Designing a minibinder against Cmr5

The target is the CRISPR type III-B/RAMP module-associated protein Cmr5.

Target sequence: MEPYNLIKESIELYDRIYRSIISKLQDEKKVSNLESSLRARSREMPSLIQEIGLIGALSYCFSKGSEYEEIIKIIEGESNKDKIKEYAKKTDAGYSIYLYILLNAINHTKLLQVEINKPYEAIKQLSINLNKTRIIERMIFPYLLQIKRLCEASLRSGEEV

Starting binder sequence: SDEERKEQKKEAIEWVKVILERVEENFGDEDDESLQEFRRELKKLENEDASDDVINELYDLADRILDYRDALIREWFENLDN

Predicted complex (target, then binder):
């Protein structure tokens, strides 16, 4: 049996991130801090969600991330090579990209719609009813595992030269 | 209030329906015996009066549907990891 929509939706999201930012950084022999941070986040965050919950994980990425609004503009179509090079130096950008992944995963459930550019409002929406948040956590978990596999397959850990 | 409970029950029913649709869409089989039984349970709860107990039972049903989904997915992803 093949989970059709899970695979398709995760690939479409990851491809948007990959084409807009990651592919432009992989010409360099040295692995950027952004690339390694996103890879690390993809491996870390499914477990963190199980430990501190979806709201906790969203808050963590929101607090650790920087330049979120500019990063989503780039992912969604406003190419900016100078900013991409600037953000490549920052592990904070990896947290912001993962926050984007989480908010899109929530929307893909079709249970709740959050505004991608308003992460604080999304956190507030989820905090209203913890039973609903728990269900959303469970809905998105396989999606995040698929994202982890895509990141492990396509992102470098800084050990590759 | 009674109106709040009616709205909460309506929302819980909608969530269970969406979860069932997503599981069927991902695994492609409405004729699945387990999914058919979950739909019968949903119909039974739809016909009961709105109460905190019924609302809790609807979210418990959502969890059991997701337990079933997780069992199906676990086998598939474990084969990919090996």
């Amino acid at each position: 049996m093949e989970p059709y929509n899970l695979i398709k939706e995760s690939i479409e999201l990851y491809d948007r991130i990959y084409r807009s930012i990651i592919s432009k950084l992989q010409d360099e022999k040295k692995v950027s801090n952004l690339e390694s941070s996103l890879r690390a986040r993809s491996r870390e965050m499914p477990s963190l969600i199980q430990e501190i919950g979806l709201i906790g994980a969203l808050s963590y990425c929101f607090s650790k991330g920087s330049e979120y609004e500019e990063i989503i503009k780039i992912i969604e179509g406003e190419s900016n090579k100078d900013k991409i090079k600037e953000y490549a130096k920052k592990t904070d950008a990896g947290y912001s990209i993962y926050l984007y992944i989480l908010l899109n995963a929530i929307n893909h459930t079709k249970l709740l719609q959050v505004e991608i550019n308003k992460p604080y409002e999304a956190i507030k929406q989820l905090s209203i009813n913890l039973n609903k948040t728990r269900i959303i956590e469970r809905m998105i978990f396989p999606y995040l595992l698929q994202i982890k596999r895509l990141c492990e397959a396509s992102l470098r850990s800084g050990e590759e030269v | 209030s009674d109106e709040e409970r009616k709205e909460q029950k309506k929302e819980a029913i909608e969530w269970v329906k969406v979860i069932l649709e997503r599981v069927e869409e991902n695994f492609g089989d409405e004729d699945d015996e387990s999914l058919q039984e979950f739909r019968r349970e949903l119909k039974k709860l739809e016909n009961e009066d709105a109460s905190d107990d019924v609302i809790n039972e609807l979210y418990d049903l959502a969890d059991r549907i997701l337990d079933y989904r997780d069992a199906l997915i676990r086998e598939w992803f474990e084969n990919l990891d090996n």

Every structure and every change in binding described here is predicted, not measured.

1. Are the binder substitutions p.Ile19Met and p.Asp81Glu, taken together, good or bad for predicted binding? Result: Very bad. In the starting design, binder Ile19 in helix 1 rests against target Leu111 and Met139, while binder Asp81 in helix 3 makes no lasting contact. The variant cannot be placed reliably on the target. Flexible methionine may fill that greasy site less well than isoleucine, but neither substitution is tested alone. The starting design remains the parent, the running best from which each variant is made.

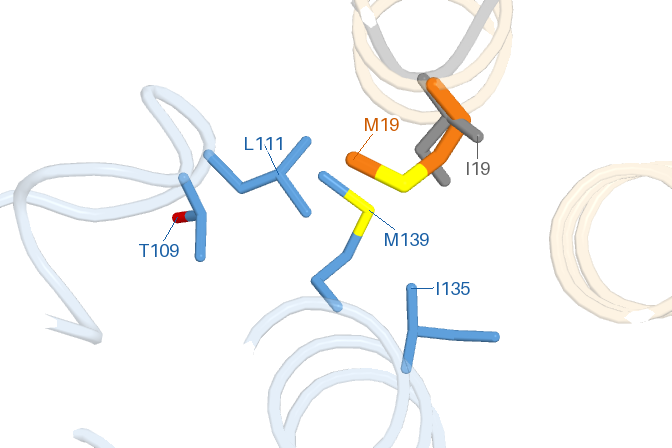
Binder p.Ile19Met, overlaid on the parent's pose near target Leu111, Ile135 and Met139, with the old side chain gray, the new one orange and target residues blue. Each close-up shows one of several predicted models, with close polar atoms joined by dashes; a bond that most other predictions lack is treated as absent in the text.

2. Up, down or flat: where does predicted binding go after p.Arg22His and p.Leu66His? Result: Far down. Binder Arg22 in helix 1 forms a salt bridge with target Glu9, hydrogen-bonds to the His108 backbone and lies against Met139. Binder Leu66 in helix 3 sits against target Arg138 and Met139. With both replaced, no dependable binding position emerges. Histidine lacks arginine's reach and is more polar than leucine, so either change could be responsible. The parent stays.

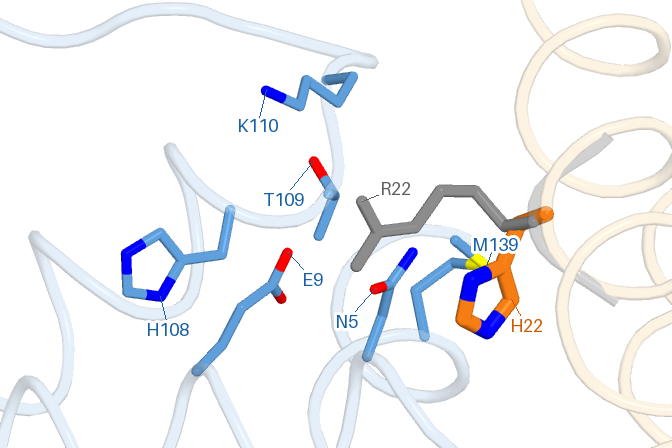
Binder p.Arg22His, overlaid on the parent's pose near target Glu9, His108 and Met139.

3. What do p.Glu11Gln and p.Asn26Gln, both in helix 1, do to complex formation? Result: It is predicted to be strongly favoured. Binder residue 11 gives up its salt bridge with target Lys132 and now only grazes Asn129. Binder residue 26 trades a hydrogen bond to the target Leu6 backbone for packing against Leu6 and a backbone-to-backbone bond with Asn5. Binder Trp15 shifts its contacts toward target Asn129 and Asn131, and binder Ile19 exchanges target Leu111 for Ile135. The helix may be better seated, although the credit cannot be divided. Both substitutions enter the new parent.

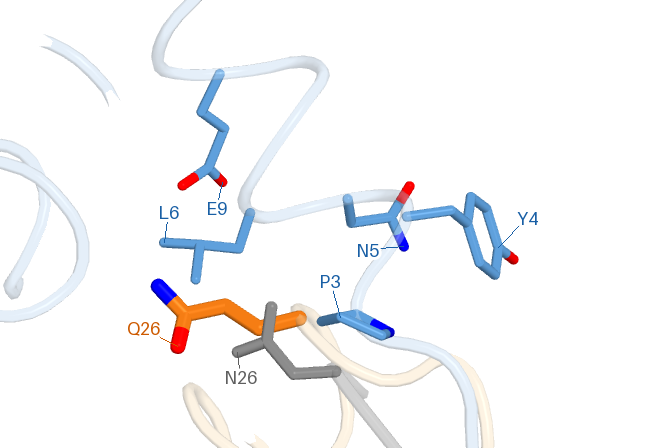
Binder p.Asn26Gln beside target Pro3, Tyr4, Asn5, Leu6 and Glu9.

4. Gain, loss or no change in predicted binding from p.Arg22Leu and p.Asp70Pro? Result: A large loss. The binder adopts a different pose. Its Leu22 holds none of arginine's contacts, including the salt bridge to target Glu9. In helix 3, binder Pro70 loses aspartate's salt bridge to target Arg138 and merely brushes Met1. Proline also tends to disrupt helices, so lost charge pairs and a strained backbone are both plausible causes. Neither substitution is kept.

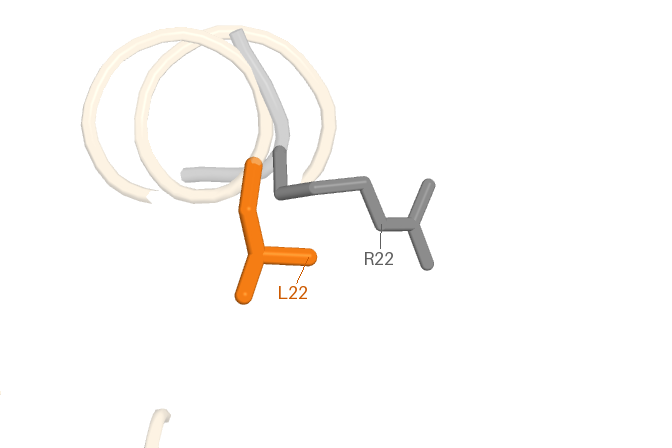
Binder p.Arg22Leu, with the parent laid onto the variant's pose and no target residue near enough to draw.

5. Does p.Leu66Ile hurt or help predicted binding? Result: It hurts greatly. Binder Leu66 nestles against target Arg138 and Met139, and with isoleucine there the complex cannot be modelled with confidence. The two side chains have the same size and similar hydrophobicity, but isoleucine branches closer to the backbone and is somewhat less comfortable in a helix. This suggests that shape matters here as well as greasiness. Leucine stays.

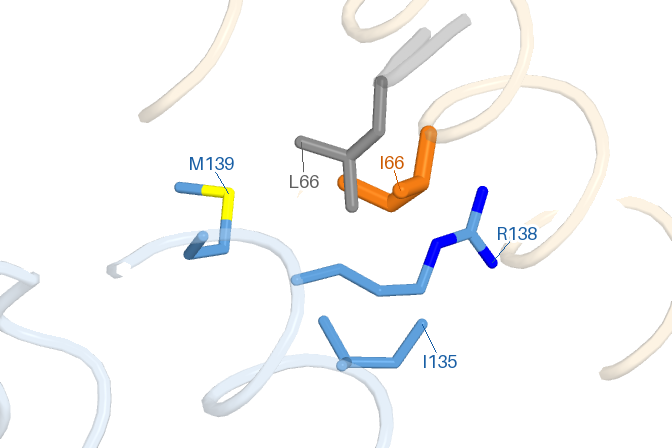
Binder p.Leu66Ile beside target Ile135, Arg138 and Met139.

6. Is p.Trp15Asp, in helix 1, good or bad for predicted binding? Result: Good. Binder Trp15 spreads across target Leu111, Asn129, Asn131, Lys132 and Ile135. The much smaller aspartate keeps contact with Leu111 and Lys132 and forms a salt bridge with the lysine, which lost its earlier partner when binder Glu11 was replaced. Binder Ile19 regains target Leu111, while binder Tyr59 now reaches target Asn129 and Ile135. A matching charge and more room for neighbours probably outweigh the lost ring. This variant becomes the parent.

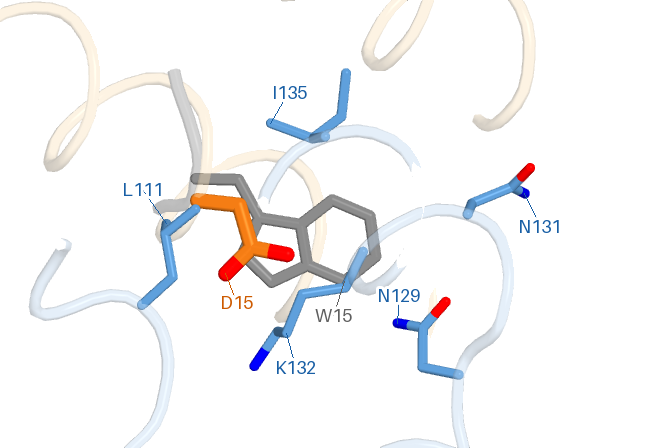
Binder p.Trp15Asp among target Leu111, Asn129, Asn131, Lys132 and Ile135.

7. Is predicted binding up, down or flat after p.Phe27Tyr and p.Arg69Phe? Result: Down. Binder Phe27 in helix 1 touches target Pro3, whereas tyrosine finds no stable partner. Binder Arg69 in helix 3 hydrogen-bonds to the backbone of target Arg138 and Met139 and leans on Met139 and Pro142. Phenylalanine cannot donate such bonds and meets target Tyr4 instead. Their loss is a likely cost, though the tyrosine may contribute too. The parent is unchanged.

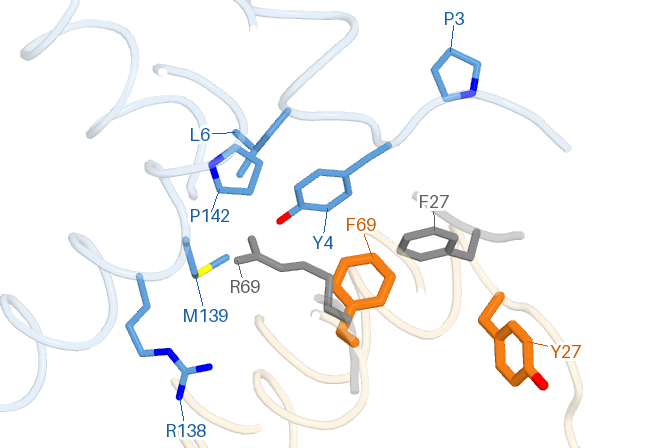
Binder p.Arg69Phe and p.Phe27Tyr near target Pro3, Tyr4, Arg138, Met139 and Pro142.

8. How does p.Tyr59Phe, in helix 3, affect complex formation? Result: It is predicted to be essentially unaffected. Removing the hydroxyl from binder Tyr59 costs the hydrogen bond to target Asn129, but the ring still lies against Asn131 and Ile135. That bond seems to add little, perhaps because water can satisfy the same groups. With no clear advantage to phenylalanine, the parent keeps tyrosine.

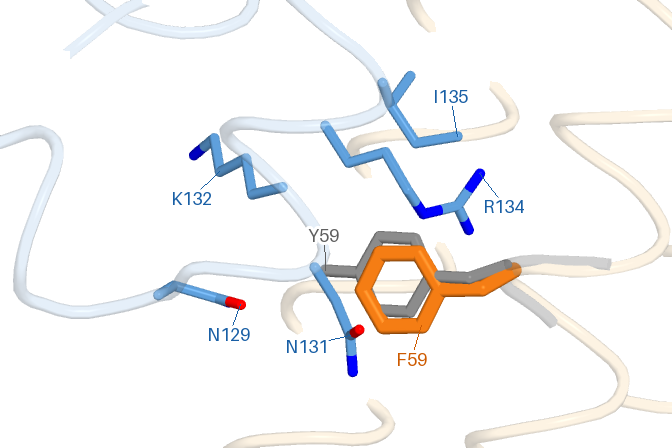
Binder p.Tyr59Phe beside target Asn129, Asn131 and Ile135.

9. Does p.Leu66Glu bring a gain, a loss or no change in predicted binding? Result: A large loss. In the parent, binder Leu66 fits against target Ile135, Arg138 and Met139. Glutamate only skims the last two and forms no salt bridge with the arginine. Binder Ile19 and Tyr59 also lose their contacts with target Met139 and Ile135, respectively. A charge probably suits this largely nonpolar patch poorly, and the isoleucine result suggests that the fit must also be close. Leucine is retained.

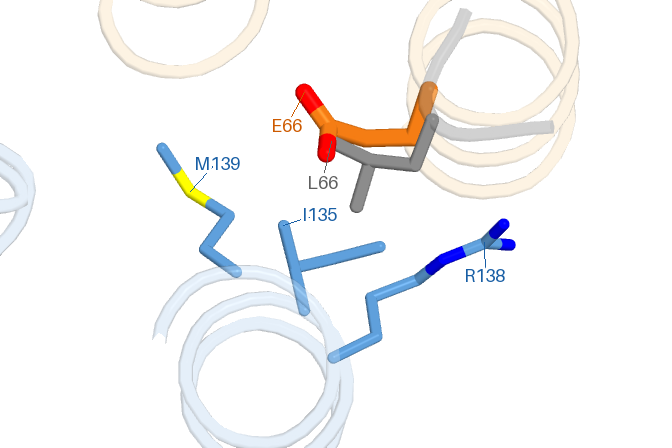
Binder p.Leu66Glu beside target Ile135, Arg138 and Met139.

10. Would you expect p.Leu72Ile, in helix 3, to hurt or help binding? Result: Neither, by prediction. Binder residue 72 has no persistent target contact as leucine or as isoleucine. Binder Ile19 loses touch with target Met139, at no evident cost. The same exchange that is so damaging at position 66 is tolerated here, presumably because the side chain need not fit the target. The parent stands.

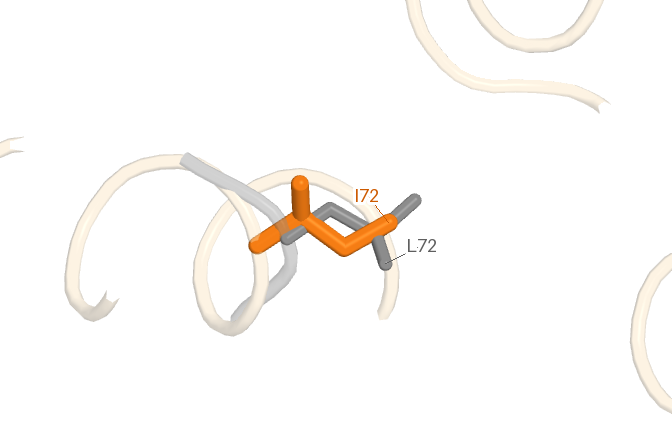
Binder p.Leu72Ile, with no target residue near enough to draw.

11. Are p.Arg22Trp and p.Phe77Asp good or bad for predicted binding? Result: Neither good nor bad. Binder Trp22 loses the salt bridge to target Glu9 but keeps the hydrogen bond to the His108 backbone and lies against Leu6, Thr109 and Met139. Arginine's positive charge no longer crowds target Lys110, which now pairs with binder Glu25. These changes may balance out. In helix 3, binder residue 77 only lightly meets target Arg149 in either form. Neither substitution is carried forward.

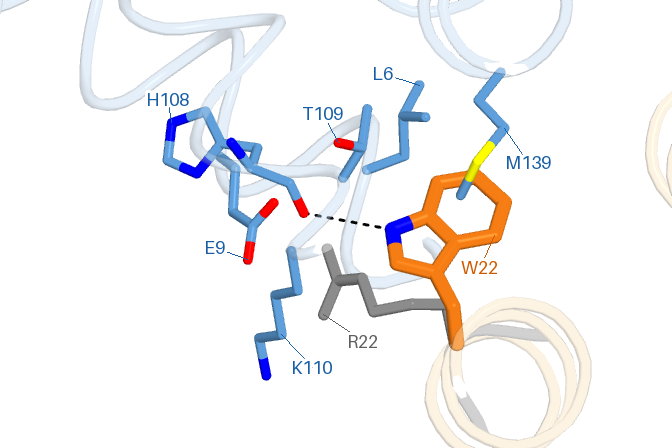
Binder p.Arg22Trp among target Leu6, Glu9, His108, Thr109, Lys110 and Met139.

12. Up, down or flat: what happens to predicted binding after p.Arg69Trp? Result: Down. Binder Trp69 still touches target Met139, but arginine's contact with Pro142 and its hydrogen bonds to the Arg138 and Met139 backbone are gone. Tryptophan has a hydrogen-bond donor, yet its rigid ring apparently cannot position it as arginine's long, flexible chain does. Arginine remains in the parent.

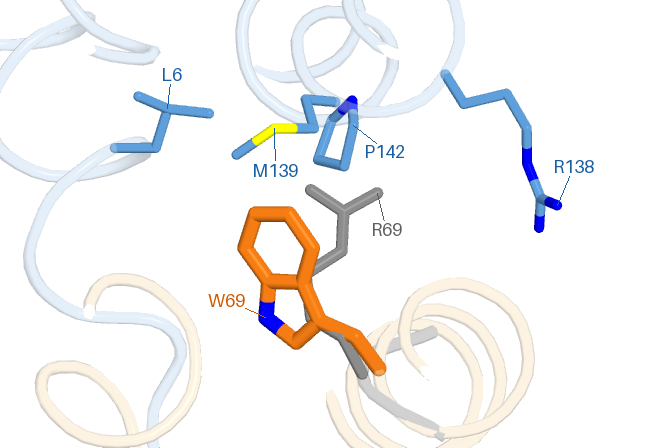
Binder p.Arg69Trp near target Leu6, Arg138, Met139 and Pro142.

13. What does p.Ala62Leu, in helix 3, mean for complex formation? Result: It is predicted to be strongly disfavoured. Binder residue 62 contacts target Ile135 both before and after, but the pose shifts. Binder Asp15 loses target Leu111 and Lys132, salt bridge included, and meets Ile135 instead. Alanine seems to fill the available space already, so leucine probably wedges the binder out of position. The substitution is dropped.

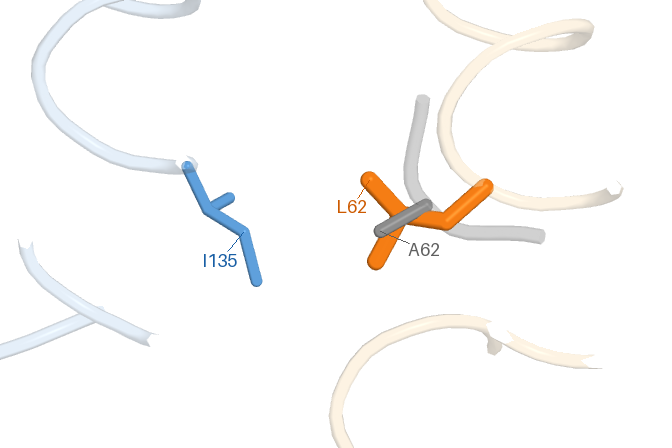
Binder p.Ala62Leu beside target Ile135.

14. Gain, loss or no change in predicted binding from p.Arg69Tyr? Result: A loss. Binder Tyr69 makes only glancing contact with target Leu6, leaving behind arginine's backbone hydrogen bonds and its packing with Met139 and Pro142. Binder Ile19 also loses target Met139. Phenylalanine, tryptophan and tyrosine all forfeit the same hydrogen bonds, which points to those bonds as arginine's main contribution. The parent is kept.

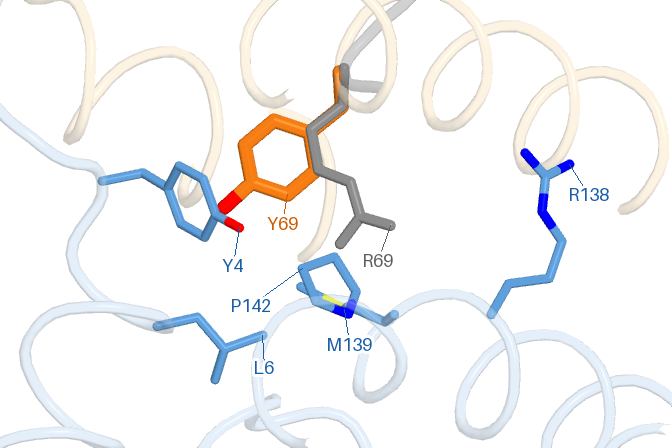
Binder p.Arg69Tyr near target Leu6, Arg138, Met139 and Pro142.

15. Do p.Phe77Asp and p.Leu80Tyr, both in helix 3, hurt or help predicted binding? Result: Neither. Binder Phe77 just grazes target Gln146 and Arg149, while aspartate forms a salt bridge with Arg149. Binder residue 80 makes no lasting contact either way. The new charge pair sits at the edge of the interface, where exposure to water may weaken it. Neither substitution is adopted.

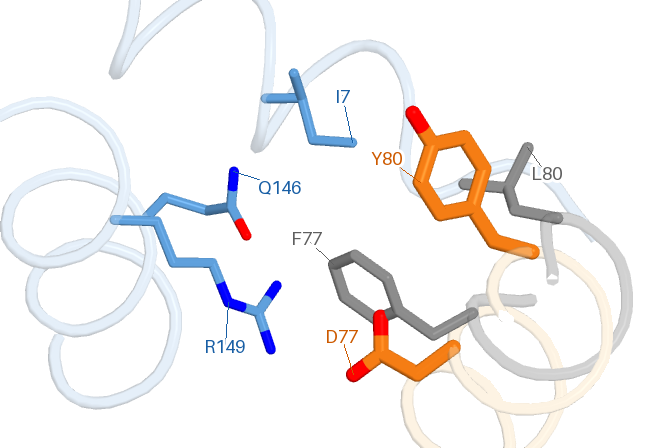
Binder p.Phe77Asp and p.Leu80Tyr near target Ile7, Gln146 and Arg149.

16. Is p.Glu24Leu, in helix 1, good or bad for predicted binding? Result: Neither good nor bad. Binder residue 24 has no sustained contact with the target as glutamate or as leucine. Exchanging a charge for a hydrophobic group probably matters little when neither has a partner across the interface. The parent keeps glutamate.

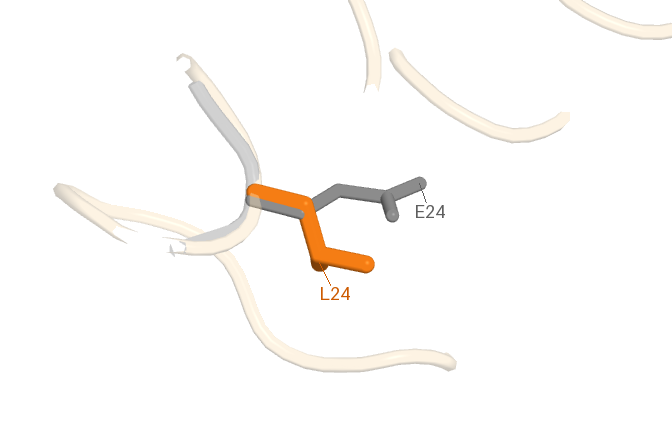
Binder p.Glu24Leu, with no target residue near enough to draw.

The best design overall is variant 6, which carries p.Glu11Gln, p.Trp15Asp and p.Asn26Gln. It is predicted to bind far better than the starting design, and its interface is modelled with confidence.

Final binder sequence: SDEERKEQKKQAIEDVKVILERVEEQFGDEDDESLQEFRRELKKLENEDASDDVINELYDLADRILDYRDALIREWFENLDN

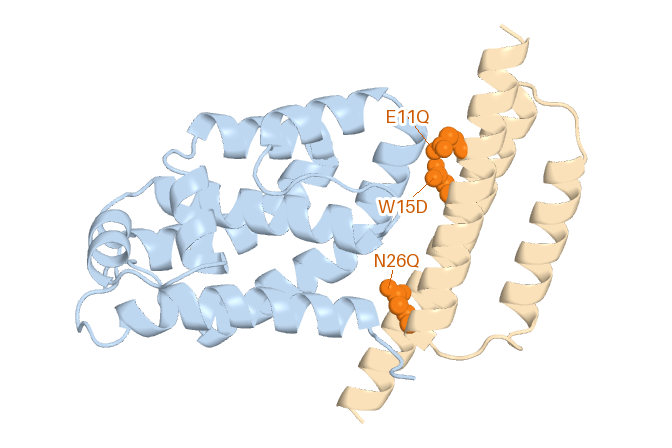
The whole final complex, with the target pale blue, the binder pale orange and the side chains that differ from the start as orange spheres.

Against Cmr5, the predictions favour a closely fitted nonpolar core on target Leu111, Ile135 and Met139. Binder Val18, Ile19, Tyr59, Ala62 and Leu66 supply it. Position 62 appears to need a small side chain and position 66 the particular shape of leucine, while either tyrosine or phenylalanine serves at 59.

Around that core, they favour aspartate over tryptophan at binder position 15, facing target Lys132, and arginine at 69 to reach the target backbone at Arg138 and Met139. Position 22 accepts arginine or, in a double substitution, tryptophan, both of which bond to the target His108 backbone. Glutamines at binder positions 11 and 26 are favoured as a pair. Binder Asp63, Asp67 and Asp70 surround target Arg138 with negative charge, although none is tested alone.

The predictions argue against bulk at binder position 62, isoleucine or glutamate at 66, and aromatic rings at 69. Proline at 70, methionine at 19 and histidine or leucine at 22 deserve caution, though each appears only alongside another substitution. The changes tried at binder positions 24, 72, 77 and 80, on or beyond the rim of the interface, offer little predicted benefit.